What a helical binder meets on the ClpS adaptor

A tyrosine sits in the middle of this site, offering a broad aromatic face with charged neighbors on either side. It belongs to ClpS, an adaptor protein from the Bacteroidota/Chlorobiota group that hands certain proteins to the Clp protease for degradation. Any binder placed here has to deal with both the ring and the charges.

The target's sequence: MSEDEPKPDSTQVAEPLVDEEVDTGTSTRFQARVILYNDDFHSFDEVIGQLIKALNCSTQRAVYLTMKAHSEGKAEVFKGTYARCIRVSSILEEIALRTEIVY

The starting binder, a small helical protein of 69 residues: DEEEEEDEEVYLEALDAAEAALDGEIEEEQLARIARRLSRRVRRYVRRFIRYASPRLRRIIQRILRLAQ

A model of the two together, with the target as the first chain:
């Protein structure tokens, strides 16, 4: 008879069915996000080009993010470490696009 | 979050299909089926932005919107 302790794990509340250790005070590597804000001063092509430069993403993704920022007023364009978000934001701001890094 | 990823995924699929249709690689009916899966939110994005798009992107978007009806 091999009886192991049940691993009910978990605590009650919000943890039982998600990754048990996730988000309960553990650090994560991808805590930051770069938000791109819509503006009235750049052409669509300028924003697309700069997104490709900053993210090294496909043209189609850059188009989508540009349209989303235009329609919603802003769009999250990158998620990663804070250091990488600084680099992405810095590249976007080379042409005076407005960005914000949020946690 | 997952909803936004699905919206983007369908949009990207529609763009790829529209380019393939221009090259004669797929049929308009195939593109139309993909275009009809676009959410109302994404259709709104493209409608608001179409006049700012390059001529090529505008043709692609207009075709997708026409077929999504």
């Amino acid at each position: 008879m091999s009886e192991d302790e049940p691993k009910p794990d978990s605590t009650q509340v919000a943890e039982p069915l998600v990754d048990e250790e996730v988000d309960t005070g553990t650090s994560t590597r991808f805590q930051a996000r770069v938000i791109l804000y819509n503006d009235d001063f750049h052409s669509f092509d300028e924003v697309i080009g700069q997104l490709i430069k900053a993210l090294n993403c496909s043209t189609q993704r850059a188009v989508y993010l540009t349209m989303k920022a235009h329609s919603e007023g802003k769009a999250e364009v990158f998620k990663g470490t804070y250091a990488r978000c600084i680099r992405v934001s810095s590249i976007l701001e080379e042409i005076a696009l407005r960005t914000e890094i949020v946690y | 979050d997952e909803e936004e990823e699905e919206d983007e995924e369908v949009y990207l699929e529609a763009l790829d299909a529209a380019e393939a249709a221009l090259d004669g690689e797929i049929e308009e009916e195939q593109l139309a089926r993909i275009a009809r899966r676009l959410s109302r939110r994404v259709r709104r994005y493209v409608r608001r932005f179409i006049r700012y798009a390059s001529p090529r992107l505008r043709r692609i978007i207009q075709r997708i919107l026409r077929l999504a009806q």

The tyrosine is target Tyr64. On the target's helices, Arg61, Lys68 and Glu72 supply charge nearby, while Phe44, Val63 and Met67 supply greasy surface. The starting binder meets them mostly with its first and third helices. Binder Glu4 pairs with target Lys68, binder Glu8 with target Arg61, and binder Tyr11, Tyr45, Phe49 and Tyr52 bring aromatic rings. Every structure and every outcome below comes from computation, not from an experiment, so each statement about binding is a forecast.

Q: Binder Gly24 lies in a loop, away from the target. What happens with G24D?

A: There is a predicted gain, and this design becomes the running best. The contacts do not explain it. Neither Gly24 nor Asp24 steadily touches the target, and the pose shifts. Binder Tyr11 now hydrogen-bonds to the backbone of target Gln60, yet binder Arg44 and Tyr45 lose their polar links to target Glu72.

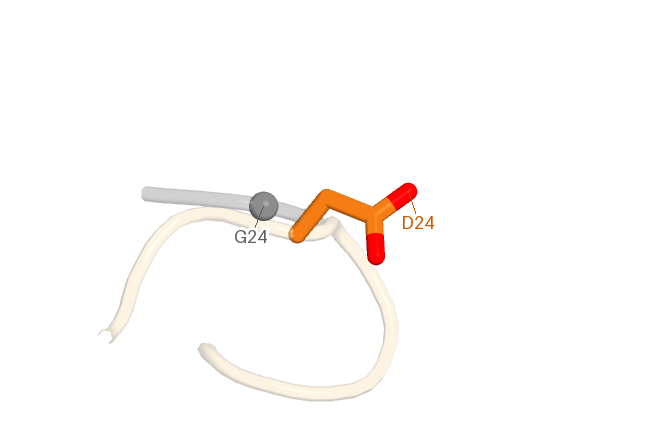
Close-up of G24D, with the old binder (gray side chain) laid onto the new pose (orange side chain) and no target residue, which would be blue, close enough to be drawn. Each close-up shows one of several predicted models, with close polar atoms joined by dashes; the text goes by what most predictions agree on, which may be fewer bonds.

Q: Now take three aromatic residues together, one on the first helix and two on the third: Y11E, Y45I and F49Q. How does the design respond?

A: Predicted binding is far weaker, and the running best is kept. Before, binder Tyr11 and Tyr45 both packed on target Tyr64, and binder Phe49 lay on target Thr59, Gln60 and Val63. Afterward the model can't place the binder with confidence, so there are no new contacts to read. Losing three rings at once probably strips away much of the nonpolar surface, but the design can't say which loss matters most.

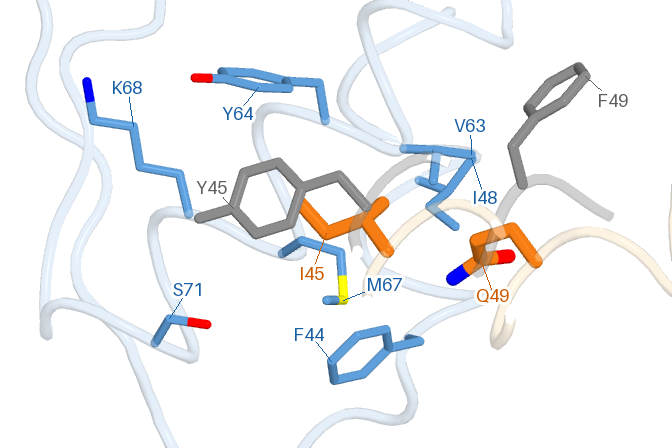
Close-up of F49Q and Y45I, with the variant laid onto the earlier design's pose near target Phe44, Ile48, Val63, Tyr64, Met67, Lys68 and Ser71.

Q: Binder Arg48, on the third helix, faces target Phe44 and Met67. What does R48A do?

A: It brings a large predicted gain, and the design is the new running best. The long arginine had rested against both target residues; the short alanine keeps only Met67. A hydrogen bond from binder Glu19 to target Gln60 goes too. Fewer contacts, then, but a stronger prediction. A likely reason is that a charged side chain gains little beside nonpolar Met67, where a small nonpolar one sits comfortably.

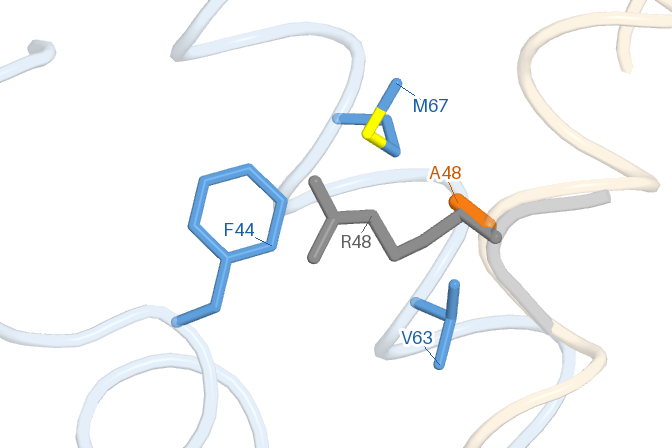
Close-up of R48A beside target Phe44, Val63 and Met67.

Q: If alanine is small, glycine is smaller still. What follows from A48G?

A: A large predicted loss follows, so Ala48 stays. Gly48 has only a glancing contact with target His70, and the pose shifts. Binder Arg44 regains its salt bridge with target Glu72, but binder Tyr11 gives up its links to target Gln60. Glycine has no side chain to set against Met67 and tends to loosen a helix, which may be the cost.

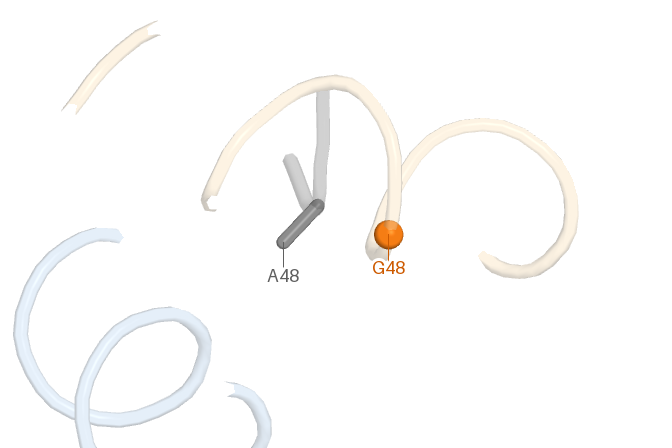
Close-up of A48G, with the old binder laid onto the new pose and no target residue close enough to be drawn.

Q: Binder Glu8, on the first helix, sits between target Arg61 and Tyr64. What is the effect of E8H?

A: Predicted binding is much weaker, and the running best does not change. Glu8 had a salt bridge with Arg61, while its backbone hydrogen-bonded to Tyr64 and its side chain packed there. His8 still packs on both target residues and hydrogen-bonds to Arg61, but the salt bridge is gone. Histidine lacks glutamate's negative charge, a plausible reason for the loss opposite a positive arginine.

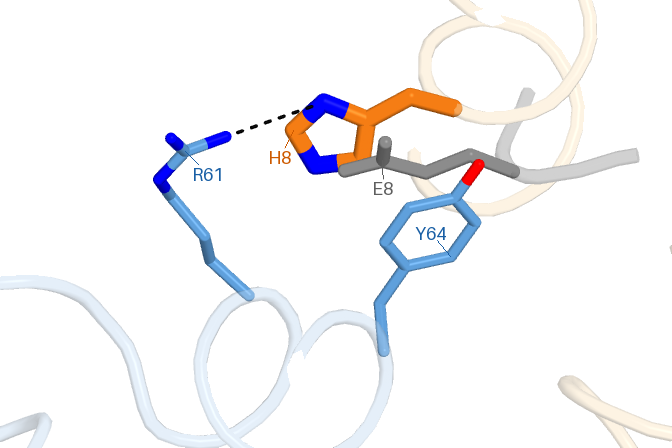
Close-up of E8H beside target Arg61 and Tyr64.

Q: Three gentle substitutions come next: E4D and Y11F on the first helix, F49Y on the third. Where does the design land?

A: It lands lower, with a plain predicted loss, and is not carried forward. Asp4 keeps the salt bridge with target Lys68 but comes near target Glu72, a like charge. Phe11 still packs on target Gln60 and Tyr64, though without a hydroxyl it can't keep the hydrogen bond to Gln60's backbone. Tyr49 holds the same contacts as Phe49. Any of the three mutations could be responsible.

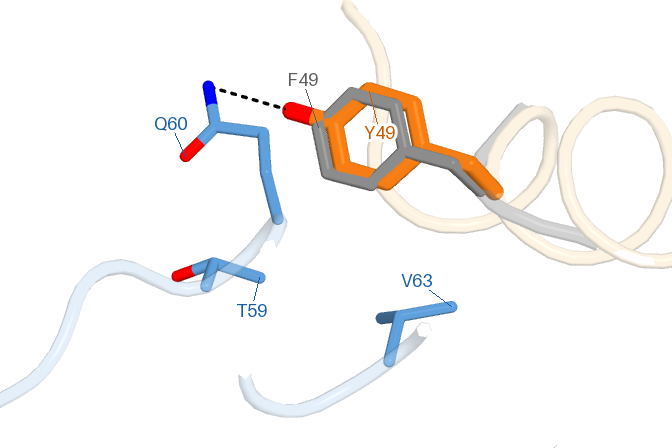
Close-up of F49Y beside target Thr59, Gln60 and Val63.

Q: Suppose E4D and F49Y are joined by A48G instead. What then?

A: Predicted binding is about the same, and the running best remains. Asp4 again pairs with target Lys68 near the like charge of Glu72. Tyr49 keeps target Gln60 and Val63 but not Thr59, and Gly48 only grazes Met67. Binder Tyr45 gains a hydrogen bond to Glu72. Glycine at 48 is therefore not costly in every setting; its companions may offset it, though the contacts don't settle how.

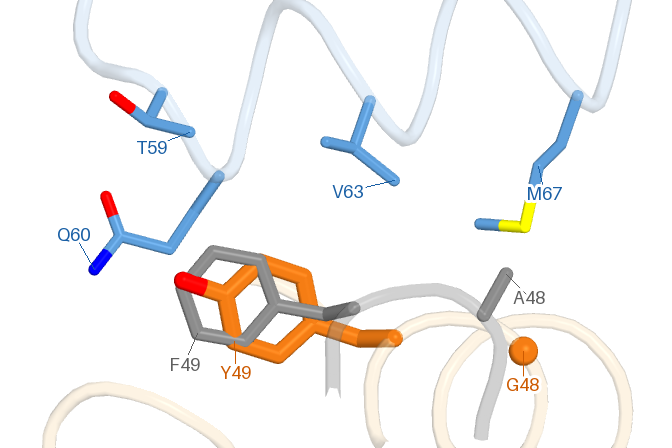
Close-up of F49Y and A48G beside target Thr59, Gln60, Val63 and Met67.

Q: Return to the loop, and put the original residue back with D24G. Does the prediction move?

A: Hardly at all: the two designs are predicted to bind about equally, and Asp24 stays. Neither residue steadily meets the target. The one recorded change is a lost hydrogen bond between binder Tyr45 and target Ser71. The earlier gain at this position is thus not mirrored by a loss here, and its cause remains open.

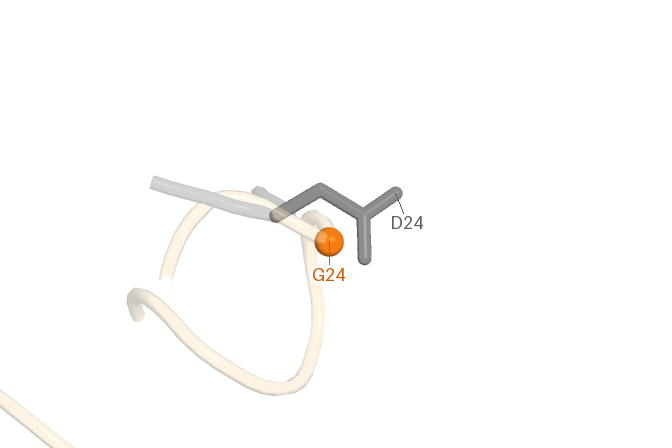
Close-up of D24G, with no target residue close enough to be drawn.

Q: What do L12I on the first helix, Q30E on the second and Q62R on the fourth do together?

A: They leave predicted binding essentially level, so the running best is retained. Ile12 packs on target Gln60 just as Leu12 did, which is reasonable for two nonpolar side chains of equal size. Positions 30 and 62 have no steady contact before or after.

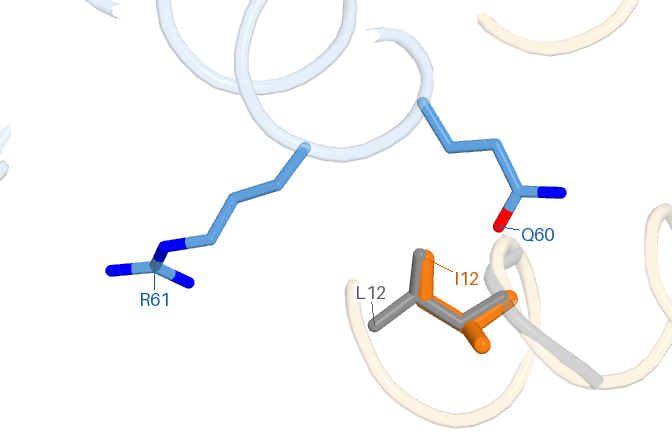
Close-up of L12I beside target Gln60 and Arg61.

Q: Binder Tyr52, on the third helix, reaches target Asp45. How does Y52K fare?

A: It fares badly, with a large predicted loss, and Tyr52 is kept. The tyrosine hydrogen-bonded to Asp45 and packed on target Ile48, Thr59 and Val63. Lys52 packs only on Phe44, and the pose shifts, costing binder Tyr11 its contacts with Gln60. Lysine's flexible, charged chain is probably a poor stand-in for an aromatic ring on this largely nonpolar patch.

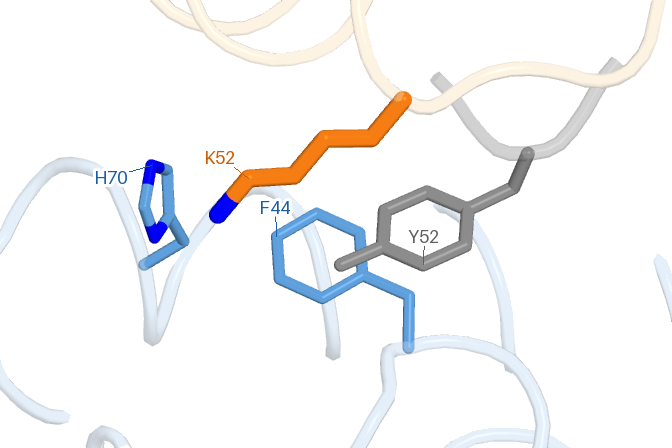
Close-up of Y52K, with the old binder laid onto the new pose near target Phe44 and His70.

Q: What does Y11S, made alone, tell us about the first helix?

A: Predicted binding drops sharply, and the mutation is not kept. Tyr11 had packed on target Gln60 and Tyr64 and hydrogen-bonded to Gln60's backbone. With serine, no reliable pose emerges. Serine has a hydroxyl but no ring, so the missing aromatic surface is the likelier cost.

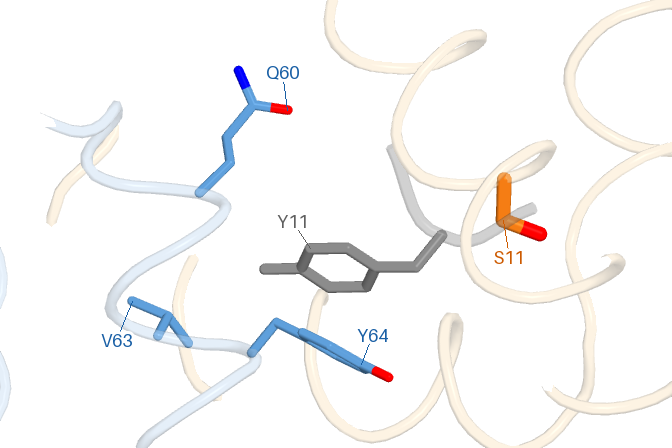
Close-up of Y11S beside target Gln60, Val63 and Tyr64.

Q: And Y45L, also alone, on the third helix?

A: This too is a large predicted loss, and Tyr45 stays. Leu45 still packs on target Tyr64 and Met67, but contact with Lys68 and the hydrogen bond to Ser71 disappear. Binder Arg41 also loses its salt bridge with Glu72. Leucine can fill nonpolar space but can't hydrogen-bond through its side chain, which may be why it falls short.

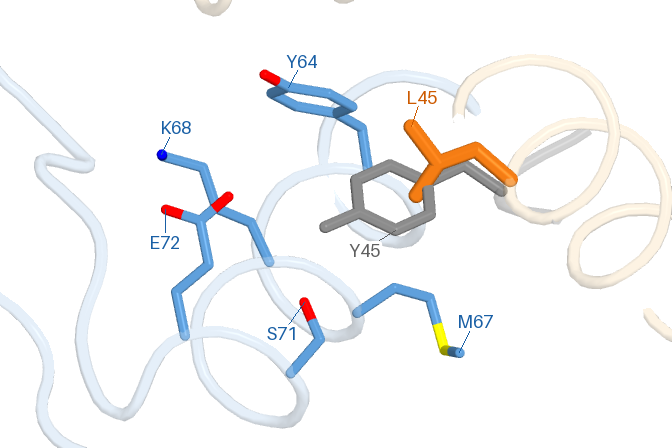
Close-up of Y45L beside target Tyr64, Met67, Lys68, Ser71 and Glu72.

Q: Consider E8K on the first helix with R41K and F49M on the third. What becomes of this design?

A: It is predicted to bind far more weakly, and the running best holds. Glu8 had paired with target Arg61, Arg41 with target Glu72, and Phe49 had packed on Thr59, Gln60 and Val63. The new pose is too uncertain to give contacts. Lysine at 8 would set positive against positive at Arg61, a likely problem, but the design does not isolate it.

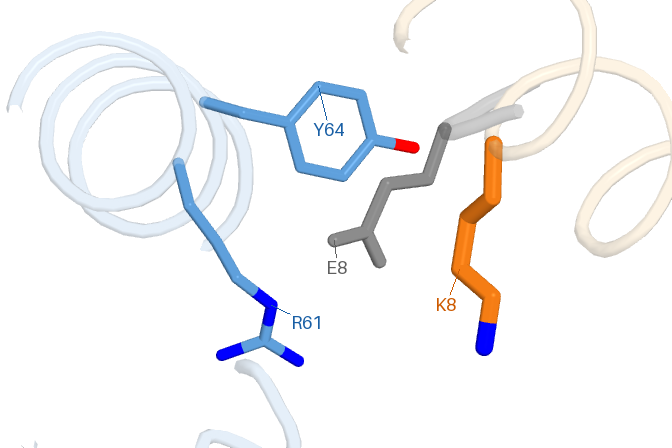
Close-up of E8K, with the variant laid onto the earlier design's pose near target Arg61 and Tyr64.

Q: Y11F and F49Y appear again, now with E19S on the first helix. What is the result?

A: Predicted binding is stronger, and this design becomes the running best. Phe11 drops the hydrogen bond to Gln60 and packs on target Val63, Tyr64 and Met67. Tyr49 packs on Val63 and Met67. Ser19 makes no steady contact, where Glu19 had only brushed Gln60. The pose shifts, and binder Arg44 pairs with Glu72 while its backbone hydrogen-bonds to Ser71. More aromatic surface on Met67 may help, but credit belongs to the three mutations jointly.

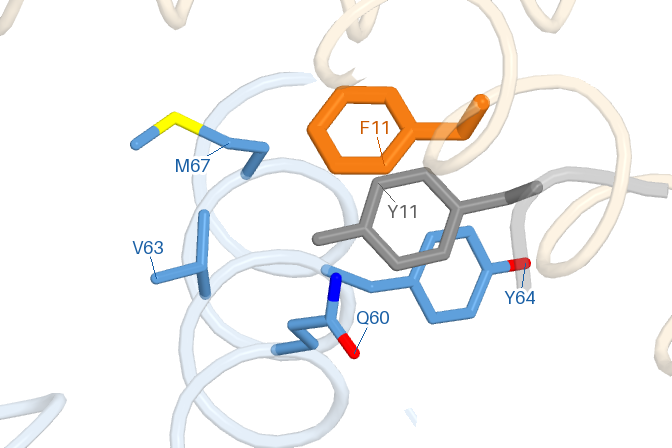
Close-up of Y11F beside target Gln60, Val63, Tyr64 and Met67.

Q: On this new background, what do A48Q, Y49F and I50R do, all on the third helix?

A: They produce a large predicted loss and are left behind. Gln48 actually gains contact, packing on target Met67 and His70 and hydrogen-bonding to His70. Phe49 keeps Tyr49's contacts, and position 50 touches nothing steadily. Meanwhile binder Tyr52 loses its packing on Ile48 and Met67. A larger, polar residue at 48 may disturb the fit, but the three mutations can't be separated.

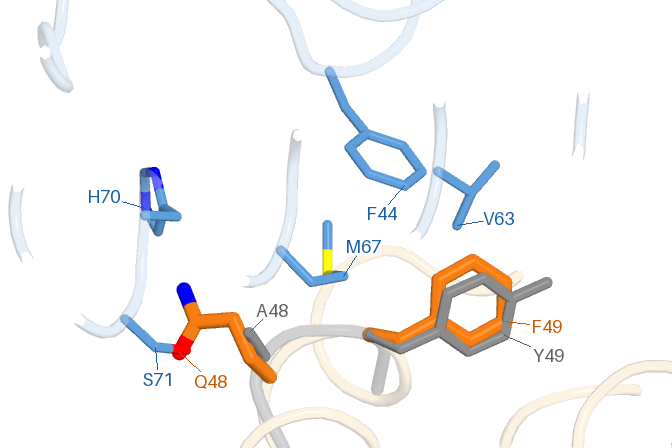
Close-up of A48Q and Y49F beside target Phe44, Val63, Met67, His70 and Ser71.

Q: What does A48G do by itself on this background?

A: Predicted binding is far weaker, and alanine remains. Gly48 scarcely meets target Met67, and binder Phe11 swaps its packing on Val63 and Met67 for Gln60. As before, the missing side chain and a looser helix are the probable reasons.

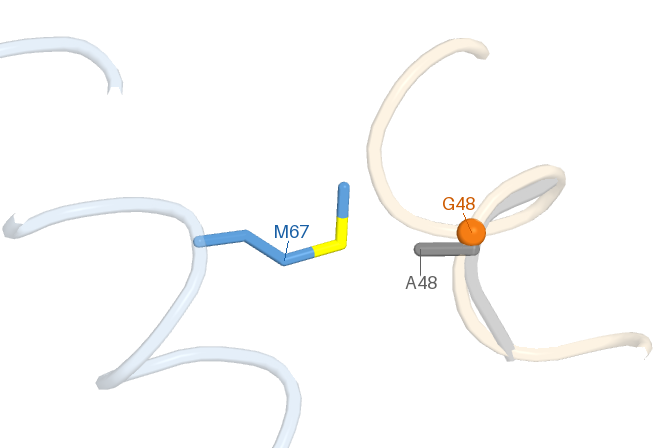
Close-up of A48G, with the old binder laid onto the new pose near target Met67.

Q: Q62R, on the fourth helix, can now be seen alone. What does it change?

A: Nothing appreciable: predicted binding is about the same, and Gln62 is retained. Neither side chain steadily touches the target, which fits the flat result.

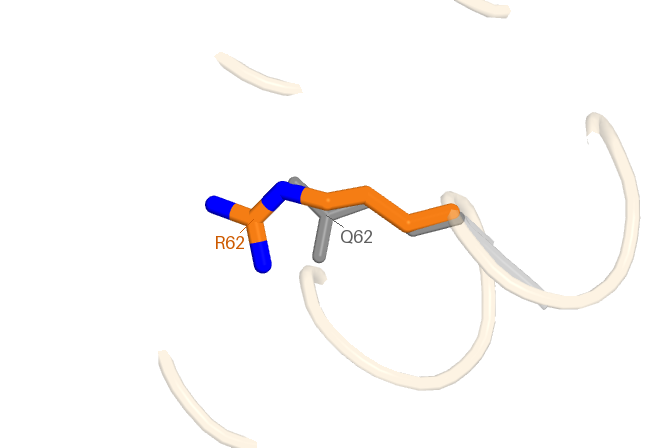
Close-up of Q62R, with no target residue close enough to be drawn.

Q: What if Glu8 is cut back by E8A?

A: The predicted loss is large, and glutamate stays. Ala8 still packs on target Tyr64 but has no charge to pair with Arg61. Binder Arg44 also loses its salt bridge with Glu72. The missing negative charge is again the simplest explanation.

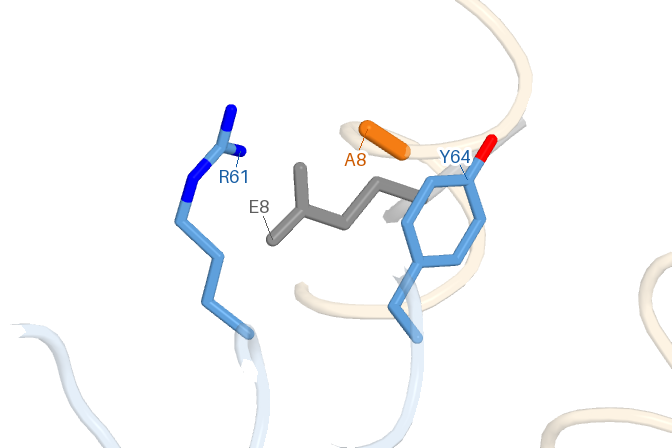
Close-up of E8A beside target Arg61 and Tyr64.

Q: And if the same position receives a large aromatic residue, through E8W?

A: Predicted binding falls steeply once more, so Glu8 is kept. The tryptophan design gives no dependable pose. Tryptophan is bulky and can't form a salt bridge with Arg61, so size and lost charge may both count.

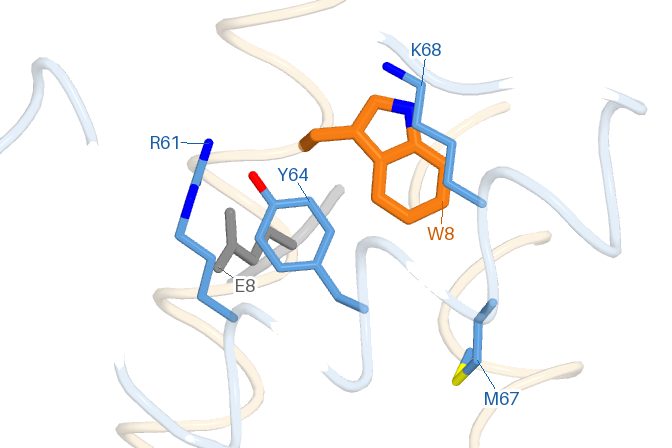
Close-up of E8W beside target Arg61, Tyr64, Met67 and Lys68.

The overall best is therefore the design carrying G24D, R48A, Y11F, E19S and F49Y, with a large predicted gain over the start: DEEEEEDEEVFLEALDAASAALDDEIEEEQLARIARRLSRRVRRYVRAYIRYASPRLRRIIQRILRLAQ

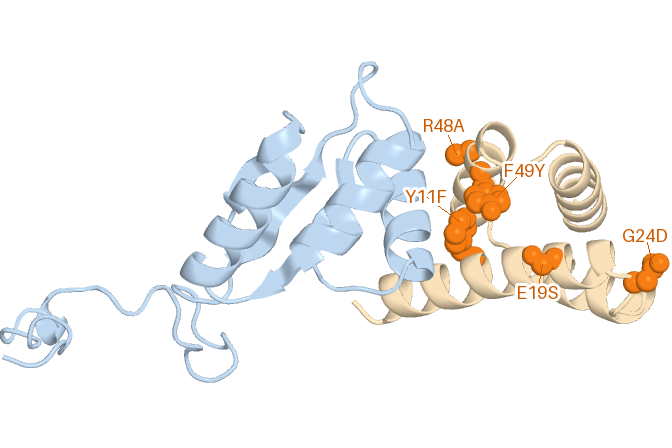
The whole final complex, with the target in pale blue, the binder in pale orange, and the side chains that differ from the start as orange spheres.

So what does this target want from a binder? The predictions favor a negative charge at binder position 8, facing target Arg61 beside Tyr64. Histidine, alanine and tryptophan each fail there alone, and lysine fails in company. Glutamate at 4, paired with Lys68, is a sound default; aspartate keeps the pairing but was tried only in mixed designs, with level or worse results.

They also favor aromatic rings at 11, 45 and 52. At 11 the ring matters more clearly than the hydroxyl: serine alone is poor, while phenylalanine appears in one weaker and one stronger combination. At 45, tyrosine joins ring and hydrogen bonding near Tyr64 and Glu72, and leucine is not enough. At 52, tyrosine suits Asp45 and its nonpolar neighbors, and lysine does not. At 49, phenylalanine and tyrosine both work in good designs, but neither was tested alone.

Position 48, against Met67, favors alanine. Arginine is predicted to be worse, and glycine is poor alone on two backgrounds, though tolerated in one combination. Glutamine failed only alongside other mutations.

Position 62 seems free to vary, and 24 is ambiguous. What to avoid, then, is removing the charge at 8, trading key rings for small, aliphatic or charged side chains, and crowding Met67 with a long charged residue.